# Substitutions in a nanobody directed at a LysR substrate-binding domain

The target is a LysR substrate-binding domain-containing protein from Actinomycetes, with the sequence: MPRIGYAWSAVGRHTPAFQRRWARTHPDTDLHLVRVNSATAGLTEGACNLSAVRKPLEGRRFDAAIIGLERRLCALSAEDPLAARRTLRLADLGDRVLLIDRRTGTTTPELWPPGSRPETEDTRDIDDWLTVISSGRGVGMTAESTAHQYPRPGVLYRPVRDAEPIAVRLAWWRNDPHPSTQAAIELLTALYRGE

The starting binder is a nanobody (VHH), with the sequence: ELQLVESGGGLVQAGGSLTVSCAASGRTSGIELSGWSRQAPGKERELVAGITSGGVTYYADTVKGRFTISRDNAKNTLYLQMNSLKPEDTAMYYCAALLRISRTVEEEYWGQGTQVTVSG

Co-folded model of the target and the binder:
């Protein structure tokens, strides 16, 4: 039984279609999604065979394939004056505190040009990140799948039109690929293509 | 080592079309993500379009619906078809690729750029 781990969001808006099409095309192979809030999203914990991750995994132990691209969004307090805009630029955020999760986060100050980099503050998980954002103490940068999976009262998500998109990777142990690995890659890639 | 060479830039009238190309040579197996970025004088470089090895595409909002990224794997060539060009599209256009060197090492490669000038 293949298990796919994820830390914050699996594959966003594609998650229901993935599960339905998998069940239809692989009726003898159950596939489970497992949330593990860690850098490998369950691989090192022994909780999953595959992980959906949004940053490269370090070490020689893992293989990965890029299955999709997601827009980068700013998460900010609904009371922030920038919330009145439909979209933002990176430069709009340079005087804000950027809230980051070093284990699972997709965003570092290097995304900004020198001289425009925001100050940073660490957060521990998605709930902490959203709580601090809602209080107006800082802003976040994340993948569009987070906005789909984690709506929160008092938090708005806005596209950052000049930020590079985030690659979504399906990763696994190099020496122990599950037999379903290639089929999962192909189906997820097709969903991200809009098929 | 991967080498990227852009071509096809030039002068074009507003409303016109142009295709820029990026020929990849050397170590081309292992390219996971390719794309086009542009930089106008005095401005920051911006990503214009990207494509994964699996064919997933991305477009900046400023070019969506007007530009099309594509790849010919047999020729190791990346294309950007630019339609309905505006003076604001005037920039140096750079090809970039993310190459998997080993299972744990990825490196980003850039071309030298090709100039696109749109006169209005």
């Amino acid at each position: 039984m293949p298990r796919i781990g994820y830390a914050w969001s699996a594959v966003g808006r594609h998650t229901p279609a993935f599960q339905r099409r998998w069940a239809r095309t692989h009726p003898d192979t159950d596939l489970h999604l497992v949330r593990v809030n860690s850098a490998t999203a369950g691989l090192t914990e022994g909780a999953c065979n595959l992980s959906a991750v949004r940053k490269p995994l370090e070490g020689r132990r893992f293989d990965a394939a890029i299955i999709g691209l997601e827009r980068r969004l700013c998460a900010l307090s609904a009371e922030d004056p920038l919330a009145a805009r439909r979209t933002l630029r990176l430069a709009d955020l340079g005087d804000r505190v950027l809230l980051i999760d070093r284990r699972t986060g997709t965003t570092t100050p290097e995304l900004w040009p020198p001289g425009s980099r925001p100050e940073t503050e660490d957060t521990r998980d998605i709930d902490d990140w959203l709580t601090v954002i809602s209080s107006g103490r800082g802003v976040g940068m994340t993948a569009e799948s987070t906005a789909h999976q984690y709506p929160r009262p008092g938090v708005l998500y806005r596209p950052v039109r000049d930020a590079e998109p985030i690659a979504v990777r399906l990763a696994w142990w190099r020496n122990d690929p599950h037999p379903s690995t290639q089929a999962a890659i192909e189906l997820l890639t097709a969903l991200y293509r809009g098929e | 080592e991967l080498q990227l060479v852009e071509s096809g830039g030039g002068l074009v009238q507003a409303g016109g079309s142009l295709t820029v190309s990026c020929a990849a040579s050397g170590r081309t197996s292992g390219i996971e993500l390719s794309g086009w970025s542009r930089q106008a004088p005095g401005k920051e470089r911006e990503l214009v379009a990207g494509i994964t090895s699996g064919g997933v595409t991305y477009y900046a909002d400023t070019v969506k619906g007007r530009f099309t990224i594509s790849r010919d794997n047999a020729k190791n060539t990346l294309y950007l078809q630019m339609n309905s060009l505006k003076p604001e599209d005037t920039a140096m256009y750079y090809c970039a690729a993310l190459l998997r060197i080993s299972r744990t090492v990825e490196e980003e490669y850039w071309g030298q750029g090709t100039q696109v000038t749109v006169s209005g």

Residues are numbered sequentially along each chain, without an antibody numbering scheme. All structures and binding outcomes described here are computed predictions rather than measurements.

The site includes a strand running from target Ile66 to Leu69, the helical residues Thr189, Tyr192 and Arg193, and a loop carrying Glu164 and Pro165. In the starting complex, the binder's CDR2 loop lies against the strand and helix and reaches Pro165, while CDR3 meets a charged region that includes target Arg60, Asp63 and Arg169. Each mutant is made from, and compared with, the best design so far, called the template.

## 1. V105K and E108R

Val105 and Glu108 lie in the binder's CDR3, and neither has a persistent contact with the target. Compared with the template, V105K with E108R produces tighter predicted binding.

Arg108 forms a salt bridge with target Glu164, while Lys105 finds no stable partner. Elsewhere, binder Arg100 loses its hydrogen bond to the backbone of target Ala64, and binder Arg103 its salt bridge with Asp63. Placing a positive charge near Glu164 plausibly outweighs these losses, although this mutant cannot separate the two substitutions. Both are carried forward.

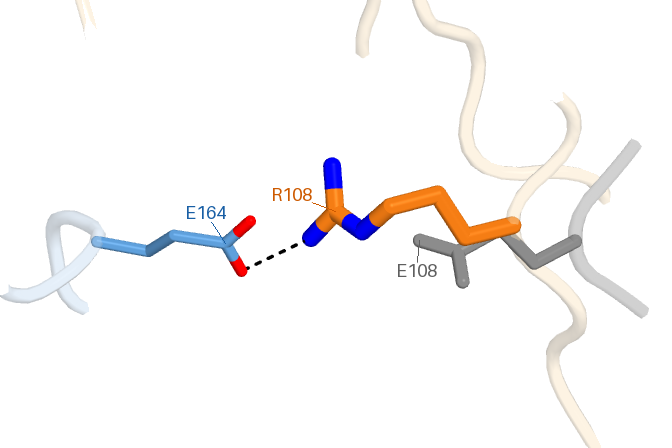
The E108R substitution, with the old side chain in gray, the new one in orange and target Glu164 in blue. Each close-up shows one of several predicted models, with close polar atoms joined by dashes; the discussion ignores those that don't recur across predictions.

## 2. L33I and Y58R

Binder Leu33, in CDR1, rests against target Leu69, and Tyr58, in CDR2, against target Pro165. Binding is evaluated for L33I with Y58R, a pair predicted to hurt it severely.

The mutant cannot be placed reliably on the target, so no new contacts can be assigned. Aromatic rings stack well on proline, and a flexible, charged arginine may be a poor replacement, but the altered branching at position 33 could also contribute. The template is unchanged.

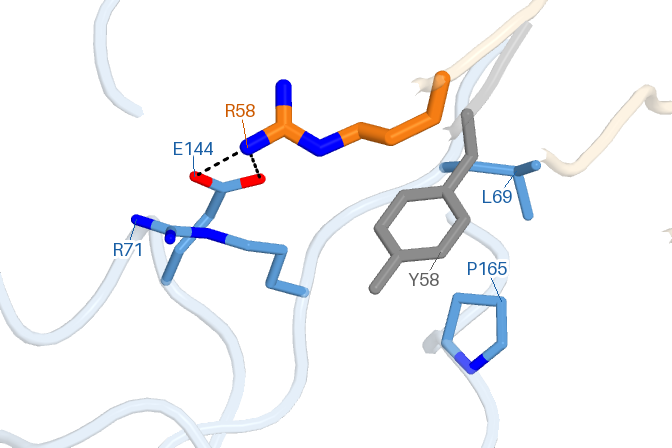
Y58R, shown with target Leu69, Arg71, Glu144 and Pro165.

## 3. L98F

Leu98, near the start of the binder's CDR3, makes no lasting contact with the target. Following L98F, modelled binding is enhanced.

Phe98 only grazes target Glu164, and binder Leu33 loses its packing against target Leu69, so the contacts do not explain the gain. One possibility is that the larger ring helps to support the conformation of CDR3. L98F joins the template.

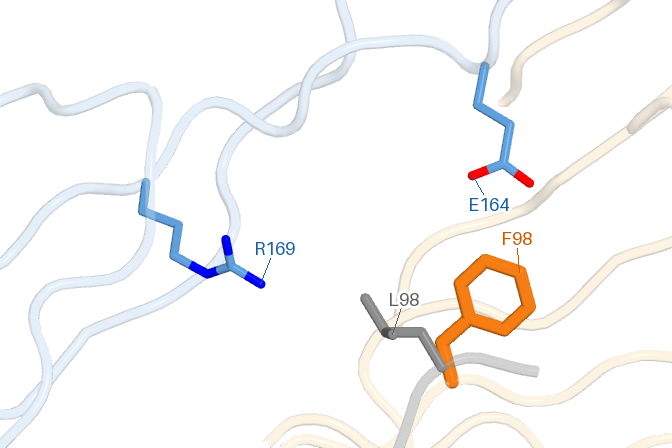
L98F, shown with target Glu164 and Arg169.

## 4. Y58N and R108M

In the template, Tyr58 lies against target Pro165 and Arg108 pairs with target Glu164. If the binder carries Y58N and R108M, it is expected to bind much less strongly.

The nanobody adopts a different pose. Asn58 hydrogen bonds to target Thr189 and the backbone of Ile66 and touches Ile185, while Met108 meets target Ala167. These new contacts apparently fail to compensate for removing two attachments to the same target loop. Neither substitution is kept.

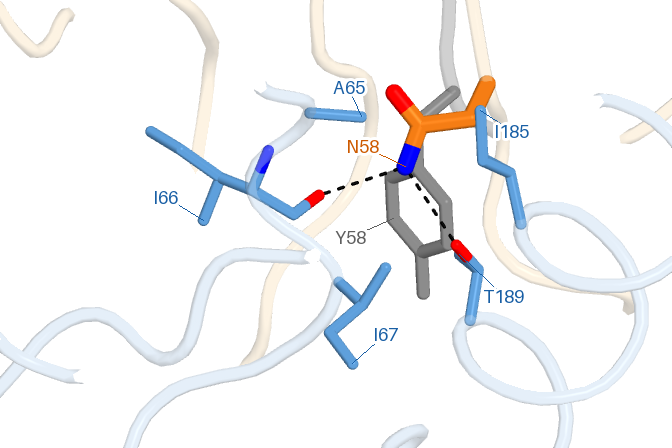
Y58N near target Ile66, Ile185 and Thr189, with the template superposed on the new pose.

## 5. S102I

Ser102, in the middle of the binder's CDR3, has no stable partner on the target. Due to S102I, the predicted interaction is greatly undermined.

Ile102 also lacks a steady contact, and the pose shifts. No direct contact accounts for the loss, though a bulky, β-branched side chain may restrict the shapes this loop can take. Serine is retained.

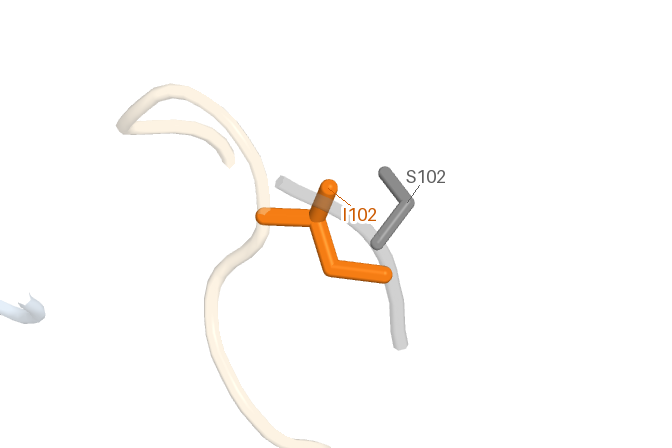
S102I, with the template superposed on the new pose and no target residue near enough to draw.

## 6. V56D

Val56, in the binder's CDR2, nestles against target Gly68, Tyr192 and Arg193. Relative to the template, V56D produces far looser computed binding.

No dependable pose emerges. Although the nearby Arg193 might seem to invite an acidic partner, valine probably serves as nonpolar filling between the target's strand and helix. Burying a carboxylate there would carry a high cost in lost hydration. Val56 stays.

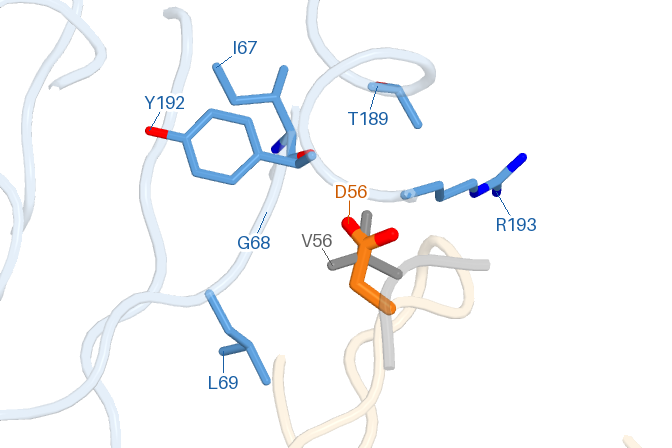
V56D, shown with target residues including Gly68, Leu69, Tyr192 and Arg193.

## 7. T104G

In the current template, Thr104 of CDR3 only brushes target Glu58. Evaluated computationally, T104G helps binding.

Gly104 makes similarly slight contact with Glu58, and binder Arg103 no longer lies against target Arg60. With no new contact to explain it, the benefit may come from glycine's access to backbone angles that are unfavorable for threonine. T104G is carried forward alongside L98F, V105K and E108R.

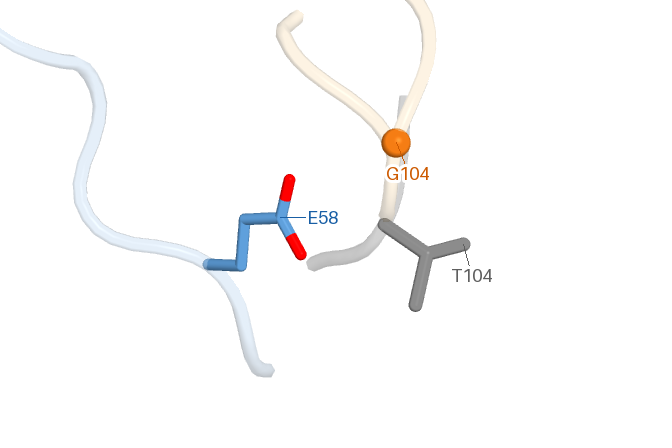
T104G beside target Glu58, with the template superposed on the new pose.

## 8. Y58N

This mutant changes only binder Tyr58, the residue resting on target Pro165. Following Y58N, predicted binding is sharply reduced.

The pose shifts, and Asn58 sits against target Leu69. Binder Leu47 gains a backbone-to-backbone hydrogen bond with target Arg161, and Phe98 closes onto target Glu164. The loss despite these additions suggests that the broad tyrosine ring seats the binder in a way a small polar amide cannot. The template keeps Tyr58.

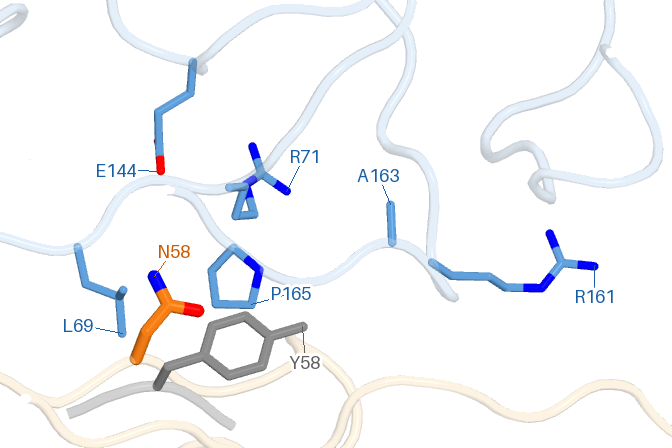
Y58N, shown with target residues including Leu69, Arg161 and Pro165.

## 9. Y58N and R108M with Gly104 present

The template now contains Gly104, with Tyr58 still on target Pro165 and Arg108 still paired with Glu164. If this binder receives Y58N and R108M, it is predicted to bind far less strongly.

As in mutant 4, the pose changes, bringing Asn58 to target Ile66, Ile185 and Thr189, and Met108 to Ala167. Y58N is very damaging alone, so the result says little about methionine at position 108. The pair is set aside.

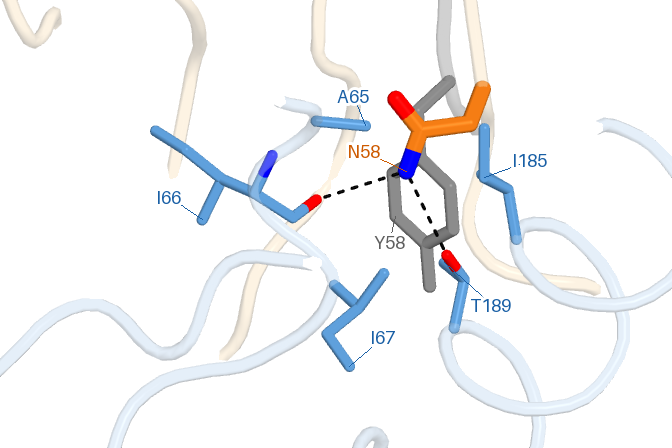
Y58N near target Ile66, Ile185 and Thr189, with the Gly104 template overlaid on the new pose.

## 10. G54W and Y58M

In the binder's CDR2, the backbone of Gly54 hydrogen bonds to target Arg193, while Tyr58 covers Pro165. Due to G54W and Y58M, the modelled interaction is severely undermined.

The placement of the mutant is too uncertain to interpret. Tryptophan may crowd a turn that closely approaches the target helix, and methionine, although nonpolar, lacks a flat ring to lay on proline. Either or both could be responsible, and neither is adopted.

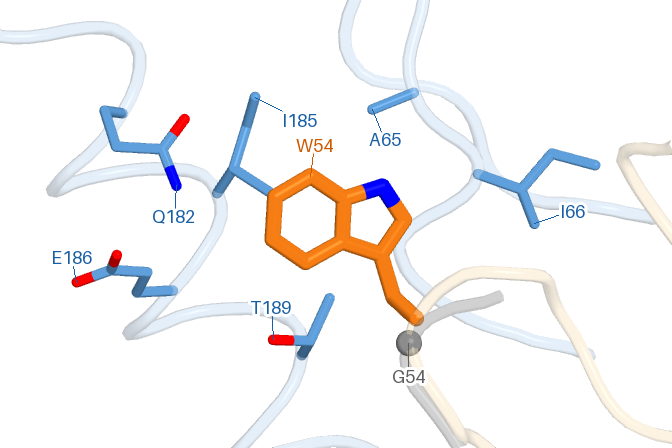
G54W, shown with target residues including Ile66, Ile185, Glu186 and Thr189.

## 11. S102G and G104D

Binder Ser102 has no persistent contact, and Gly104 lightly touches target Glu58. Compared with the template, S102G with G104D produces much looser predicted binding.

In a shifted pose, Gly102 grazes Glu58 and Asp104 has no steady partner. Binder Leu33 now meets target Pro165, and binder Glu44 contacts Arg89 and forms a salt bridge with Arg161. Meanwhile, CDR2 loses its hydrogen bond to target Arg193 and its packing against Tyr192 and Pro165. Aspartate may constrain CDR3 or be repelled by Glu58, though this pair alone cannot assign the cause. The template stands.

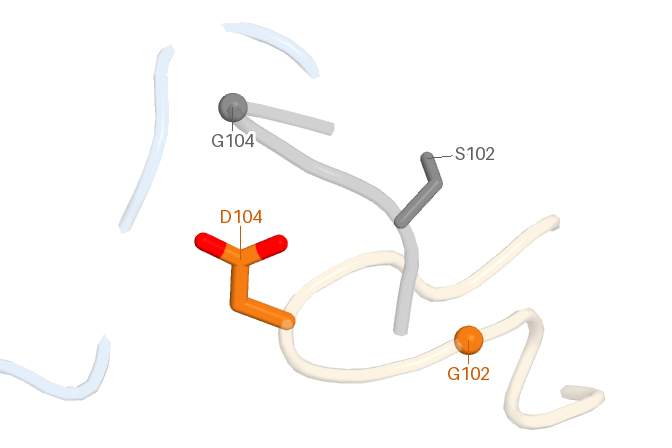
S102G and G104D, with the template overlaid on the new pose and no target residue close enough to draw.

## 12. V56L and Y58G

Binder Val56 now contacts target Gly68, Leu69 and Tyr192, and Tyr58 contacts Pro165. Binding is computed for V56L with Y58G, which together hurt it greatly.

No reliable arrangement of the complex is found. Leucine preserves nonpolar character but may be too long, whereas glycine removes the side chain at position 58 altogether. Given mutant 8, losing the ring could suffice, leaving tolerance for leucine unresolved. Both substitutions are discarded.

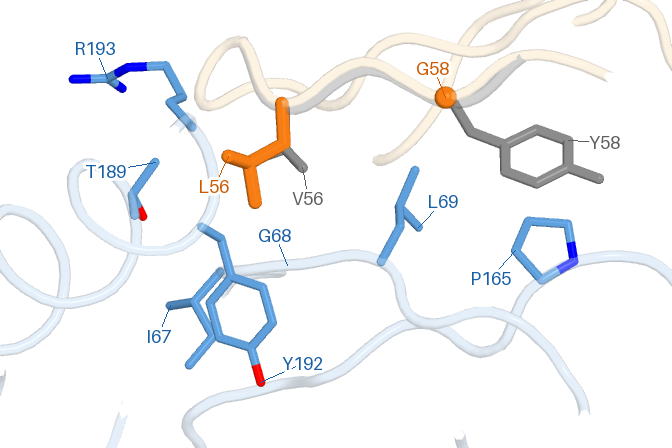
V56L and Y58G near target Gly68, Leu69, Pro165 and Tyr192, with the mutant superposed on the template's pose.

## 13. R108Y

Arg108, near the end of the binder's CDR3, forms the salt bridge with target Glu164. Following R108Y, predicted binding is strongly reduced.

Tyr108 makes only glancing contact with Glu164. Because this substitution is made alone, it supports the inference that the position needs positive charge, which a large neutral side chain cannot supply. Arg108 is retained.

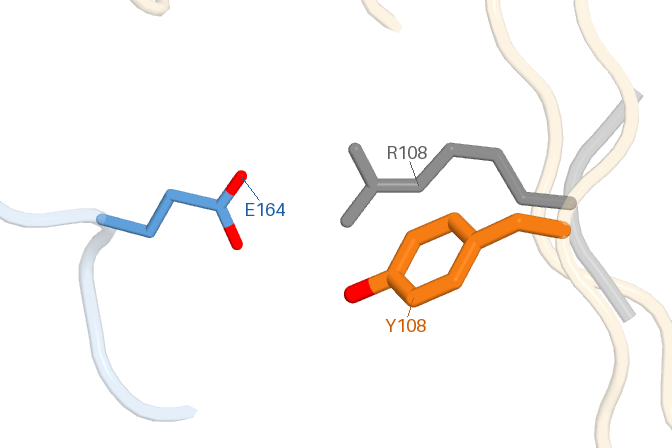
R108Y, shown with target Glu164.

## 14. S102G

Here the only residue replaced is binder Ser102, which has no regular contact with the target. If the binder carries S102G, it is expected to bind about as strongly as before.

Gly102 likewise has no stable partner. The serine hydroxyl thus seems dispensable, and the contrast with isoleucine suggests a preference for small residues. The result also points to G104D, alone or in combination, as the likely source of the loss in mutant 11. The template keeps serine.

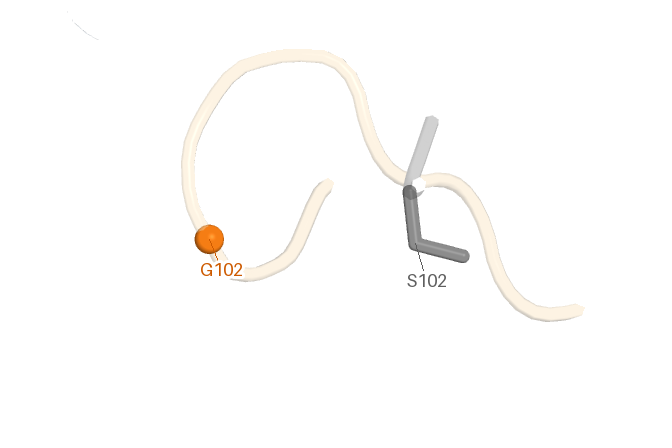
S102G, with the template superposed on the new pose and no target residue within drawing range.

## 15. R103S and G104N

Binder Arg103 skims target Glu58 and Gly59, and Gly104 also brushes Glu58. Due to R103S and G104N, the computed interaction is heavily undermined.

The pose shifts, leaving Ser103 in faint contact with target Pro56 and Asn104 with target Thr108. Losing a positive charge near Glu58 may matter, as may losing glycine's backbone freedom, but the effects cannot be separated. Neither substitution is kept.

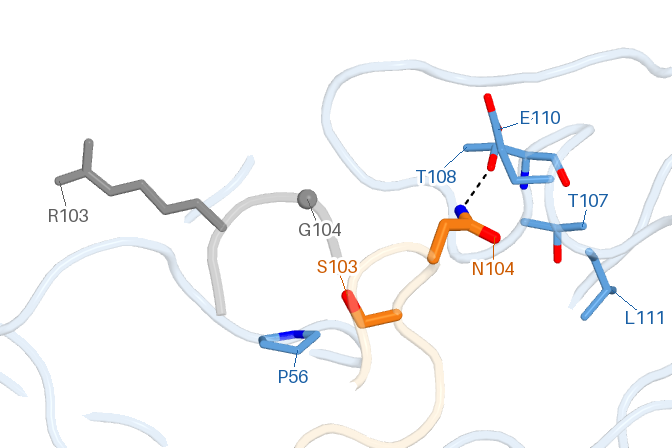
R103S and G104N near target residues including Pro56 and Thr108, with the template overlaid on the new pose.

## The resulting design and the preferences of the site

The best design is mutant 7, which carries L98F, T104G, V105K and E108R. Its interface is modelled with confidence, and it is predicted to bind far better than the starting nanobody.

Its sequence is: ELQLVESGGGLVQAGGSLTVSCAASGRTSGIELSGWSRQAPGKERELVAGITSGGVTYYADTVKGRFTISRDNAKNTLYLQMNSLKPEDTAMYYCAAFLRISRGKEERYWGQGTQVTVSG

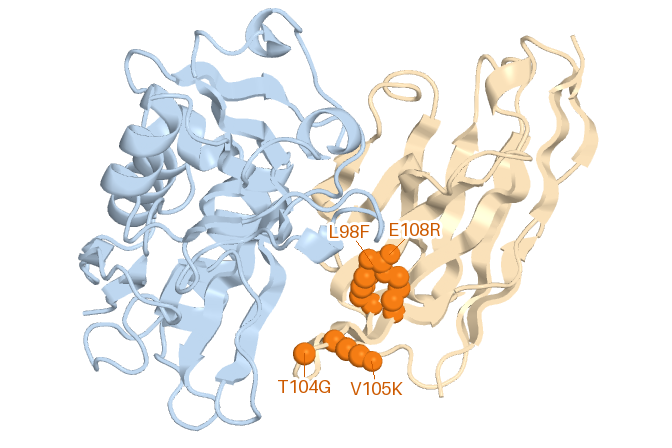
The final complex, with the target in pale blue, the binder in pale orange and the side chains that differ from the start as orange spheres.

The predictions favor a binder anchored through CDR2. This means glycine at position 54, whose backbone bonds to target Arg193; a compact nonpolar residue at 56, against Gly68, Leu69 and Tyr192; and tyrosine at 58, on Pro165. Around this core, binder Glu32, Leu33 and Thr52 cover target Ile66 and Leu69, framework Leu47 adds to the packing on Pro165, and binder Ile101 meets target Pro56.

In CDR3, the predictions favor arginine at 108 opposite target Glu164, together with phenylalanine at 98, a small residue at 102 and glycine at 104, the last three probably acting through loop shape. They disfavor aspartate at 56, removal of the ring at 58, branched bulk at 102 and loss of the charge at 108. Tryptophan at 54 and aspartate or asparagine at 104 also appear best avoided, although that evidence comes only from paired substitutions.